# Shaping a minibinder against 8-oxo-dGTP diphosphatase

The target is an 8-oxo-dGTP diphosphatase from Pseudomonadota, a bacterial enzyme that breaks down an oxidized nucleotide before it can enter DNA. The binding site spans two of its loops and the strands and short helical stretches nearby.

Target sequence: MRFRKEIQALPRPDHLIREPAMKVIAVVAGVIEDDRGQVLIARRHADSHAGGFWEFPGGKLEPGESAEQALRRELQEELGIEIHGVEPVASFSHRYPDRVIRLQAFRVLDYSGEVRACEGQPLQWVAVDALNTVGLLPADAPVVDALSRSADRISRSR

Starting binder, 63 residues: QLLSPQEQIEVVQNLPPEEAERKMRENIEKMLKVNGLEGESPEEREKMFKDLMEMFPPKEEVQ

Folding the sequences together gives this model.
Amino acid sequence: MRFRKEIQALPRPDHLIREPAMKVIAVVAGVIEDDRGQVLIARRHADSHAGGFWEFPGGKLEPGESAEQALRRELQEELGIEIHGVEPVASFSHRYPDRVIRLQAFRVLDYSGEVRACEGQPLQWVAVDALNTVGLLPADAPVVDALSRSADRISRSR
Amino acid sequence: QLLSPQEQIEVVQNLPPEEAERKMRENIEKMLKVNGLEGESPEEREKMFKDLMEMFPPKEEVQ
């Protein structure tokens, strides 16, 4: 946990809800870096909710999956890579009228294979300090904030 | 300049609704231009705006 003591995602202070049970959807996202410390983002399909905006690659957990298992599956499907080790970057929730989205973002420590758009989605590599200029989903603000607060914006070892 | 994700949250949370809407629509236009997507129809722009605004936390309500 390279910056756990300095950066911590805060939960949203809300009332406890006594109404009917809300659906909770667990989602994972991967922060994938190239040799220059740029991170990979993918564009949502225009037909989807929030289509046309950029996001970190990932997806929903399937029943019985851990977050790391889901991330490994999603990144293999979407990008054709196999990941080797992850570390947490941010964990946060978004409340909608009928559901709560719980997102866990992980830095991918290493991977094998070549990144490809296996689903035909546009991909781009973006410097961390340019992430605010490309049209990321507002829901990803905590991930951008965590990456931007790191004093070592790029891995020092290479 | 484009608004960062955090700045968008602040605009929606802190400004009157009509002013927040205007600023968020302007930001979408800038985002489309930066990404080479000025050709989106008015209907696509409206969908982007509605989807975007639904992503922000609901404001406090009296119960």

All structures and binding outcomes here are a model's predictions, not laboratory measurements.

In the starting complex, the binder's N-terminal loop and the beginning of helix 1 lie against target Asn132, Thr133, Pro138 and Ala141. Helix 2 reaches target Phe53, Trp54, Val134 and Gly135, while helix 3 runs from the target loop around His49 across to Pro138. Each design below makes one replacement in the best design so far and is compared with it.

## L2M

With methionine in place of binder Leu2, the design is about as likely to bind as the start, by the model. Leucine in this N-terminal loop rests on target Thr133, and methionine also reaches Val134. Elsewhere, binder Glu54 trades its hydrogen bond to target His49 for simple contact, and binder Met55 leaves target Pro138. Leucine stays.

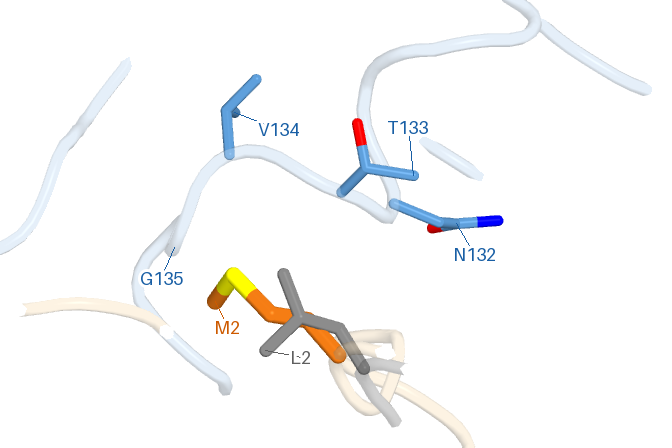
L2M beside target Asn132 to Gly135, with the old side chain in gray, the new one in orange and target residues in blue. Here and below, any dashes link polar atoms that lie close in one sampled model; the text counts only contacts that most of the models share.

## Q6K

Replacing binder Gln6 with lysine leaves expected binding essentially unchanged. In helix 1, glutamine only grazes target Ala141, and lysine grazes both Ala141 and Asp145. Lysine could in principle pair with the aspartate, but no salt bridge appears. The binder again loses the Glu54 hydrogen bond to target His49 and the Met55 contact with target Pro138. The replacement is dropped.

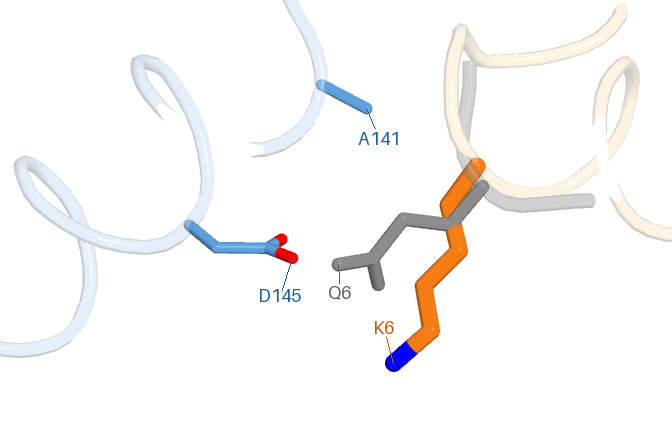
Q6K with target Ala141 and Asp145.

## D51W

Tryptophan at binder position 51 is expected to make a weaker binder. The original aspartate, in helix 3, fits against target His49 and Ala50 and hydrogen bonds to the Ala50 backbone. The model cannot place the variant reliably, so its contacts are unknown. A large ring plausibly suits this loop less well than a small polar group, and Asp51 is retained.

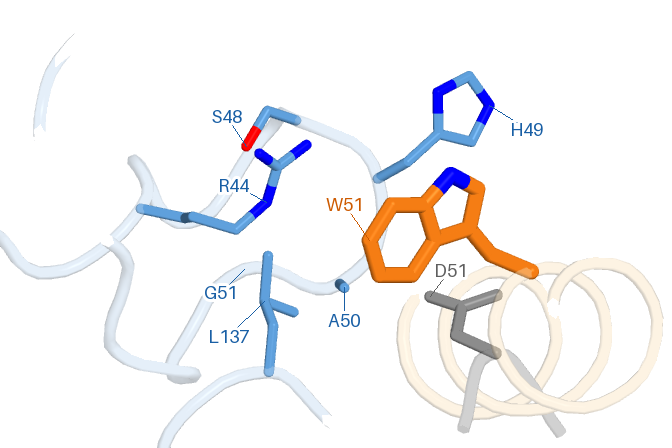
D51W with target Arg44, Ser48 to Gly51, and Leu137.

## S4Q

When binder Ser4 becomes glutamine, the design is far less likely to bind, by the model. Serine sits just before helix 1, against target Asn132. The variant's placement is too uncertain for contacts to explain the drop. Serine often caps the start of a helix, so glutamine might disturb the local shape or simply need too much room. Serine stays.

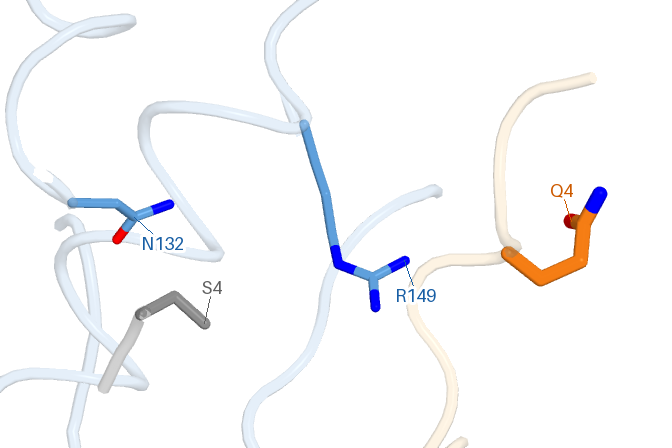
S4Q, laid onto the earlier design's pose, with target Asn132 and Arg149.

## E44Q

Changing binder Glu44 to glutamine is expected to give a stronger binder. The glutamate, in helix 3, has no consistent partner on the target, whereas glutamine touches target Ala46 and hydrogen bonds to its backbone. The side chains are similar in size, but an amide can donate a hydrogen bond to a backbone carbonyl and a charged carboxylate cannot, which may explain the gain. This becomes the best design so far.

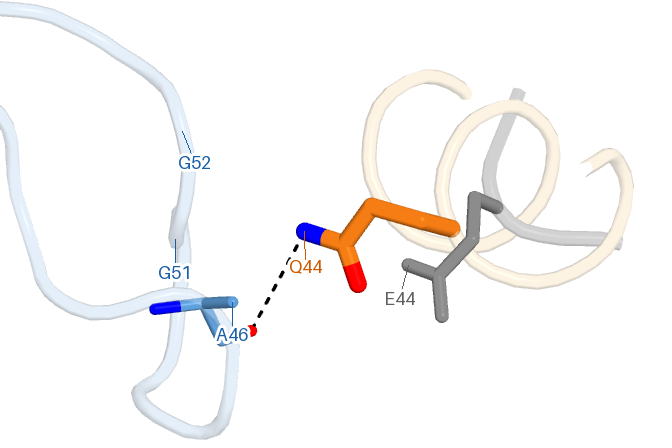
E44Q with target Ala46, Gly51 and Gly52.

## F56I

Isoleucine in place of binder Phe56 makes the design more likely to bind, by the model. Both side chains meet target Pro138 from the loop after helix 3, and the differences appear elsewhere. Binder Met55 gains a backbone hydrogen bond to target Tyr96 and contact with Ala139, and binder Pro5 reaches target Leu136, although binder Lys47 loses a hydrogen bond to the target's Ala46 backbone. The smaller hydrophobic residue may let its neighbors settle closer. F56I is carried forward with E44Q.

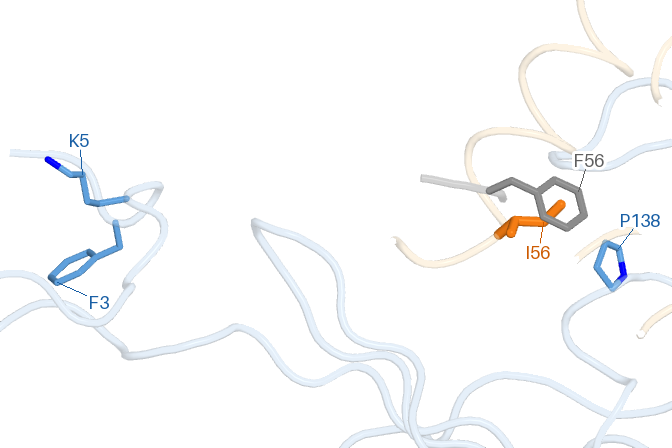
F56I with target Phe3, Lys5 and Pro138.

## E60A

Trimming binder Glu60 to alanine is expected to make the binder neither stronger nor weaker. Neither residue engages the target consistently from the C-terminal tail, so the charge seems to contribute little. The replacement is not kept.

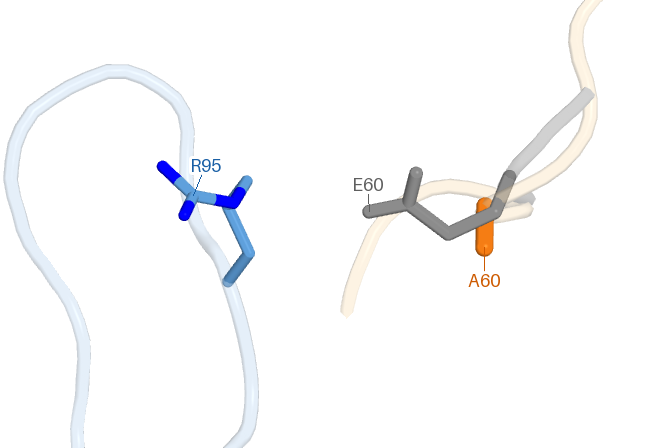
E60A with target Arg95.

## D51L

A much weaker binder is expected when leucine replaces binder Asp51. In the best design so far, this aspartate hydrogen bonds to target His49 and the Ala50 backbone. Leucine still touches both residues and adds Phe53, but its side chain cannot form those bonds. Binder Lys47 also loses its bond to the target's Ser48 backbone, and binder Met48 loses contact with target Gly52. Together with D51W, this suggests that hydrophobic surface cannot substitute for a polar partner here. Asp51 stays.

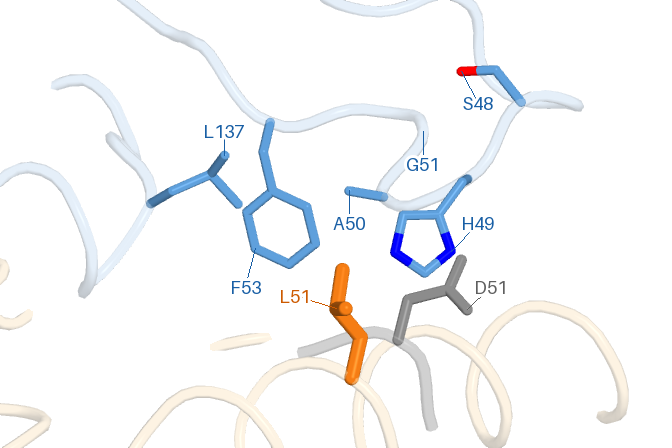
D51L with target Ser48 to Gly51, Phe53 and Leu137.

## E54K

Swapping binder Glu54 for lysine leaves the modelled likelihood of binding about level. This helix 3 glutamate now only skims target His49 and Tyr96, and lysine skims Tyr96 alone. Tolerance of a charge reversal suggests a position at the rim of the interface. Glutamate is retained.

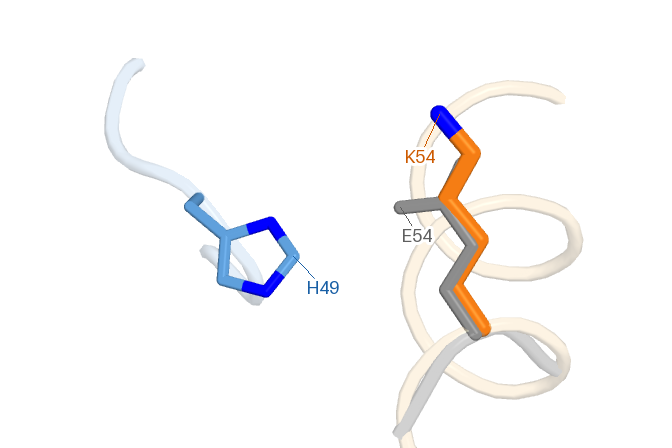
E54K with target His49.

## E60Q

With glutamine at binder position 60, the design is no more or less likely to bind, by the model. Like glutamate, it finds no lasting contact with the target. The same acid-to-amide change helps at binder position 44, probably because a backbone partner is within reach there. Glu60 stays.

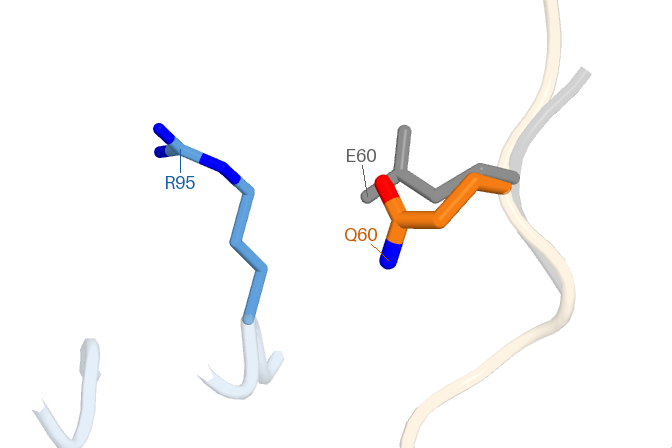
E60Q with target Arg95.

## Q8V

Valine in place of binder Gln8 yields a design expected to be a stronger binder. Both residues lie against target Pro138 from helix 1, but compact, nonpolar valine is plausibly a better match for the proline ring. Binder Met55 shifts too, gaining target Ala50 and Phe53 while giving up Ala139, so some of the benefit may be indirect. Q8V joins E44Q and F56I in the best design so far.

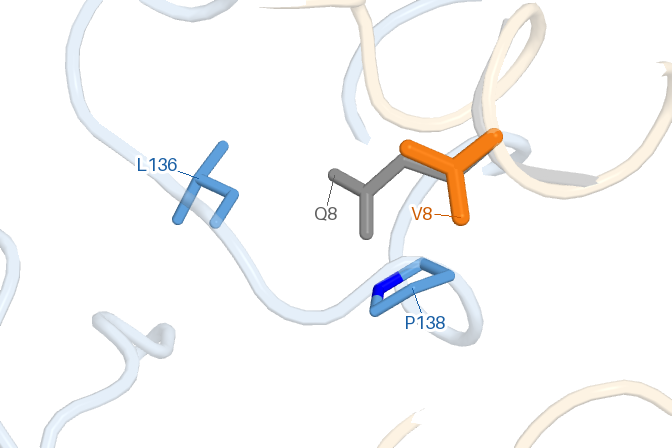
Q8V with target Leu136 and Pro138.

## L2I

Expected binding holds steady when binder Leu2 becomes isoleucine. Leucine now touches target Thr133 and Val134, while isoleucine keeps only Thr133. Farther away, binder Lys47 gains a hydrogen bond to the target's Ala46 backbone. As with L2M, similarly sized hydrophobic residues seem interchangeable here, and leucine remains.

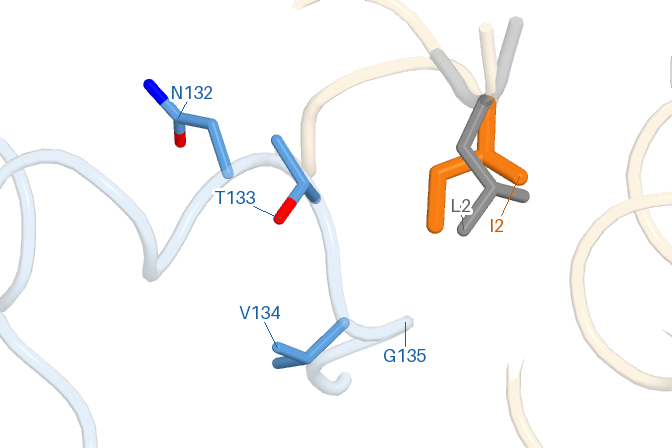
L2I with target Asn132, Thr133, Val134 and Gly135.

## L3S

Serine for binder Leu3 gives a design about equally likely to bind, by the model. Either residue only brushes target Asn132 from the N-terminal loop, which may be why size and polarity matter little. Binder Leu37 picks up target Arg43, and binder Met55 lets go of target Ala50. The replacement is not carried forward.

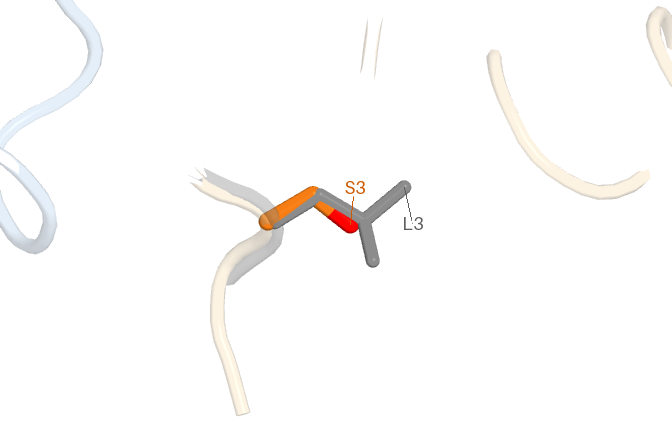
L3S, with no target residue near enough to be drawn.

## M48W

Putting tryptophan at binder Met48 makes the design much less likely to bind, by the model. From helix 3, methionine lies over target Gly52 and Phe53. Tryptophan keeps both, adds Gly51 and hydrogen bonds to its backbone, but binder Met55 loses its contact with target Phe53. The rigid ring may compromise the surrounding fit despite making new contacts of its own. Methionine stays.

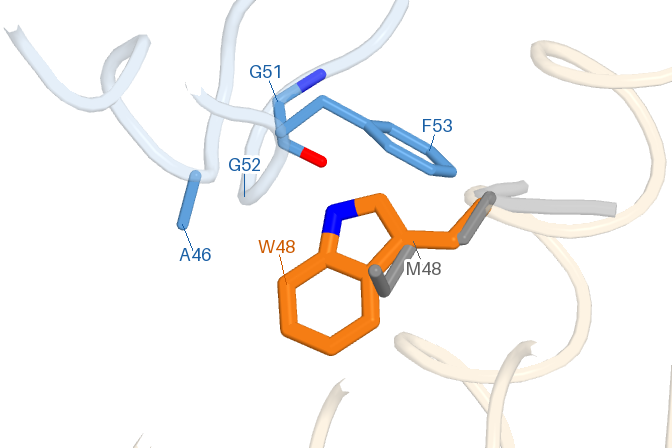
M48W with target Ala46, Gly51, Gly52 and Phe53.

## P5L

Replacing binder Pro5 with leucine is expected to produce a weaker binder. At the start of helix 1, proline nestles among target Asn132, Leu136, Pro138 and Ala141. Leucine adds a backbone hydrogen bond to Asn132 but loses Pro138.

Elsewhere, target Arg43 gains contact with binder Leu37 and a salt bridge with binder Glu40. However, binder Asn35 loses its hydrogen bond to target Trp54, and binder Pro57 leaves target His94. Such scattered changes suggest that proline helps seat the whole binder. It is retained.

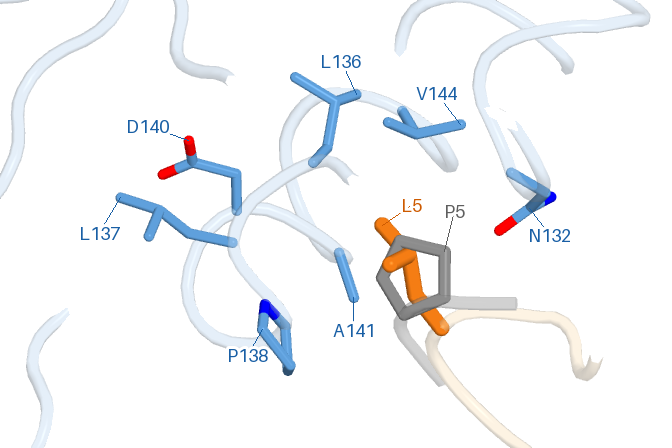
P5L with target residues including Asn132, Leu136, Pro138 and Ala141.

## M55F

With phenylalanine replacing binder Met55, the design is less likely to bind, by the model. This helix 3 methionine bridges both sides of the site, touching target Ala50 and Phe53 as well as Leu137 and Pro138. Phenylalanine preserves the backbone hydrogen bond to target Tyr96 but exchanges Phe53 and Pro138 for His49 and Ala139. A flat ring apparently cannot follow the flexible chain's path. Although binder Lys47 gains a bond to the target's Ala46 backbone, Met55 stays.

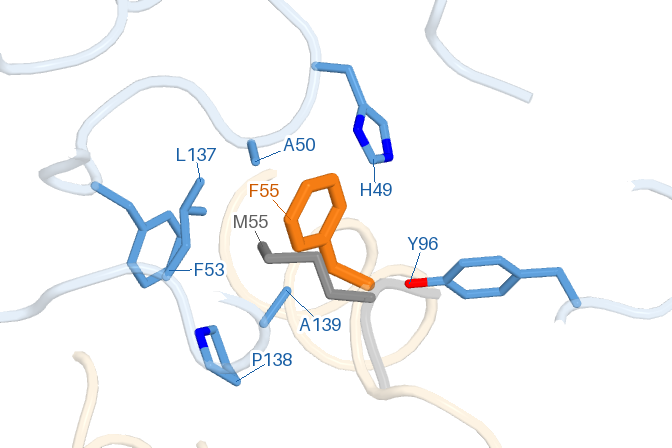
M55F with target His49, Ala50, Phe53, Tyr96 and Leu137 to Ala139.

## M55Y

Tyrosine at the same position is expected to make a far weaker binder. Its contacts mirror phenylalanine's, including the loss of target Phe53 and Pro138. Binder Ile28 now reaches target Phe53, and binder Leu37 and Glu40 engage target Arg43, the latter through a salt bridge, without making up the loss. The contacts do not explain why tyrosine fares worse than phenylalanine, though burying its hydroxyl could be costly. Methionine is kept.

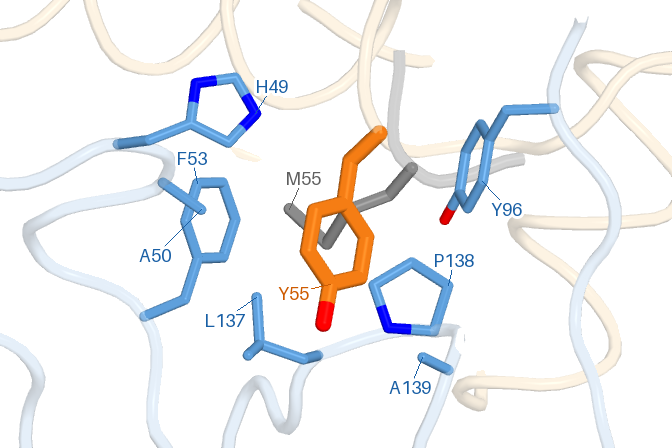
M55Y with target His49, Ala50, Phe53, Tyr96 and Leu137 to Ala139.

## M48S

Shortening binder Met48 to serine leaves the design far less likely to bind, by the model. Where methionine covers target Gly52 and Phe53, serine makes only glancing contact with Gly51 and Phe53. Binder Met31 picks up target Gly52, apparently without compensating. Since tryptophan also fares badly, the position seems to need hydrophobic reach without excessive bulk. Met48 remains.

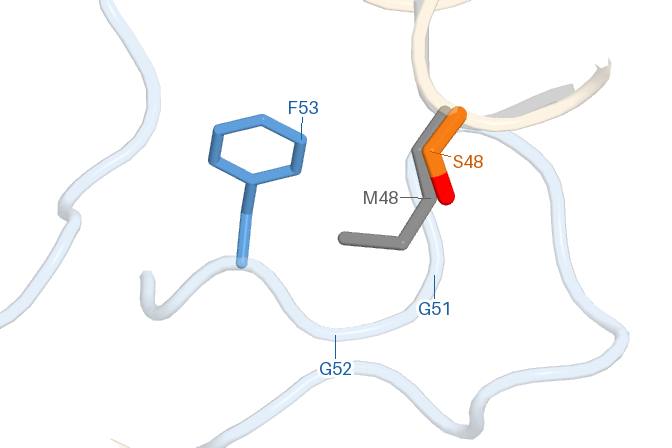
M48S with target Gly51, Gly52 and Phe53.

## Q8V/E44Q/F56I

The best design overall carries Q8V/E44Q/F56I and is expected to be a far stronger binder than the start. The model is confident about its interface.

Final sequence: QLLSPQEVIEVVQNLPPEEAERKMRENIEKMLKVNGLEGESPEQREKMFKDLMEMIPPKEEVQ

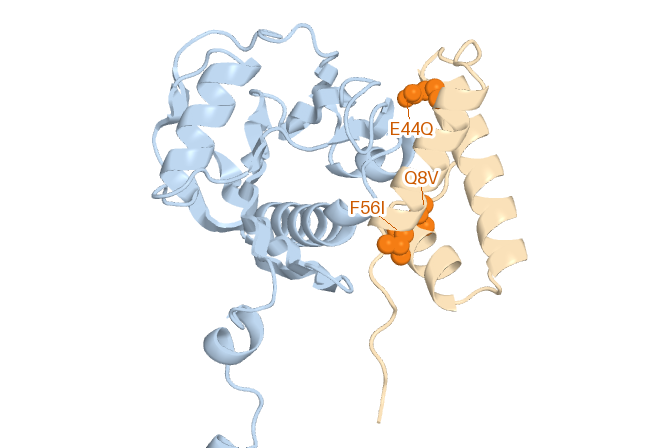
The whole final complex, with the target in pale blue, the binder in pale orange and the side chains of Q8V/E44Q/F56I as orange spheres.

## What this target wants from a binder

The predictions favor moderately sized hydrophobic side chains around target Phe53 and Pro138. Binder Met48 and Met55 outperform the alternatives tried, probably because they combine reach with flexibility. Around the target's proline, the preferred binder residues are compact and nonpolar: Pro5, Val8 and Ile56. Binder Ile9, Met31 and Leu52 complete this surface, though they are not varied here.

Along the target loop from Ala46 to Ala50, the predictions favor hydrogen bonding partners, particularly a neutral amide at binder position 44 and aspartate at 51. Binder Lys47 and Asn35, also unvaried, add bonds to the target's Ser48 backbone and Trp54, respectively. Beside target Asn132, the binder's small Ser4 is strongly preferred to glutamine.

Binder positions 2, 3, 6, 54 and 60 tolerate the replacements tried but gain nothing from them. The changes to avoid, by the model, are aromatic rings at 48 and 55, a short polar residue at 48, hydrophobic residues at 51 and longer side chains at 4 and 5. Several of these add contacts and still weaken predicted binding, so a new contact should be weighed against what it displaces.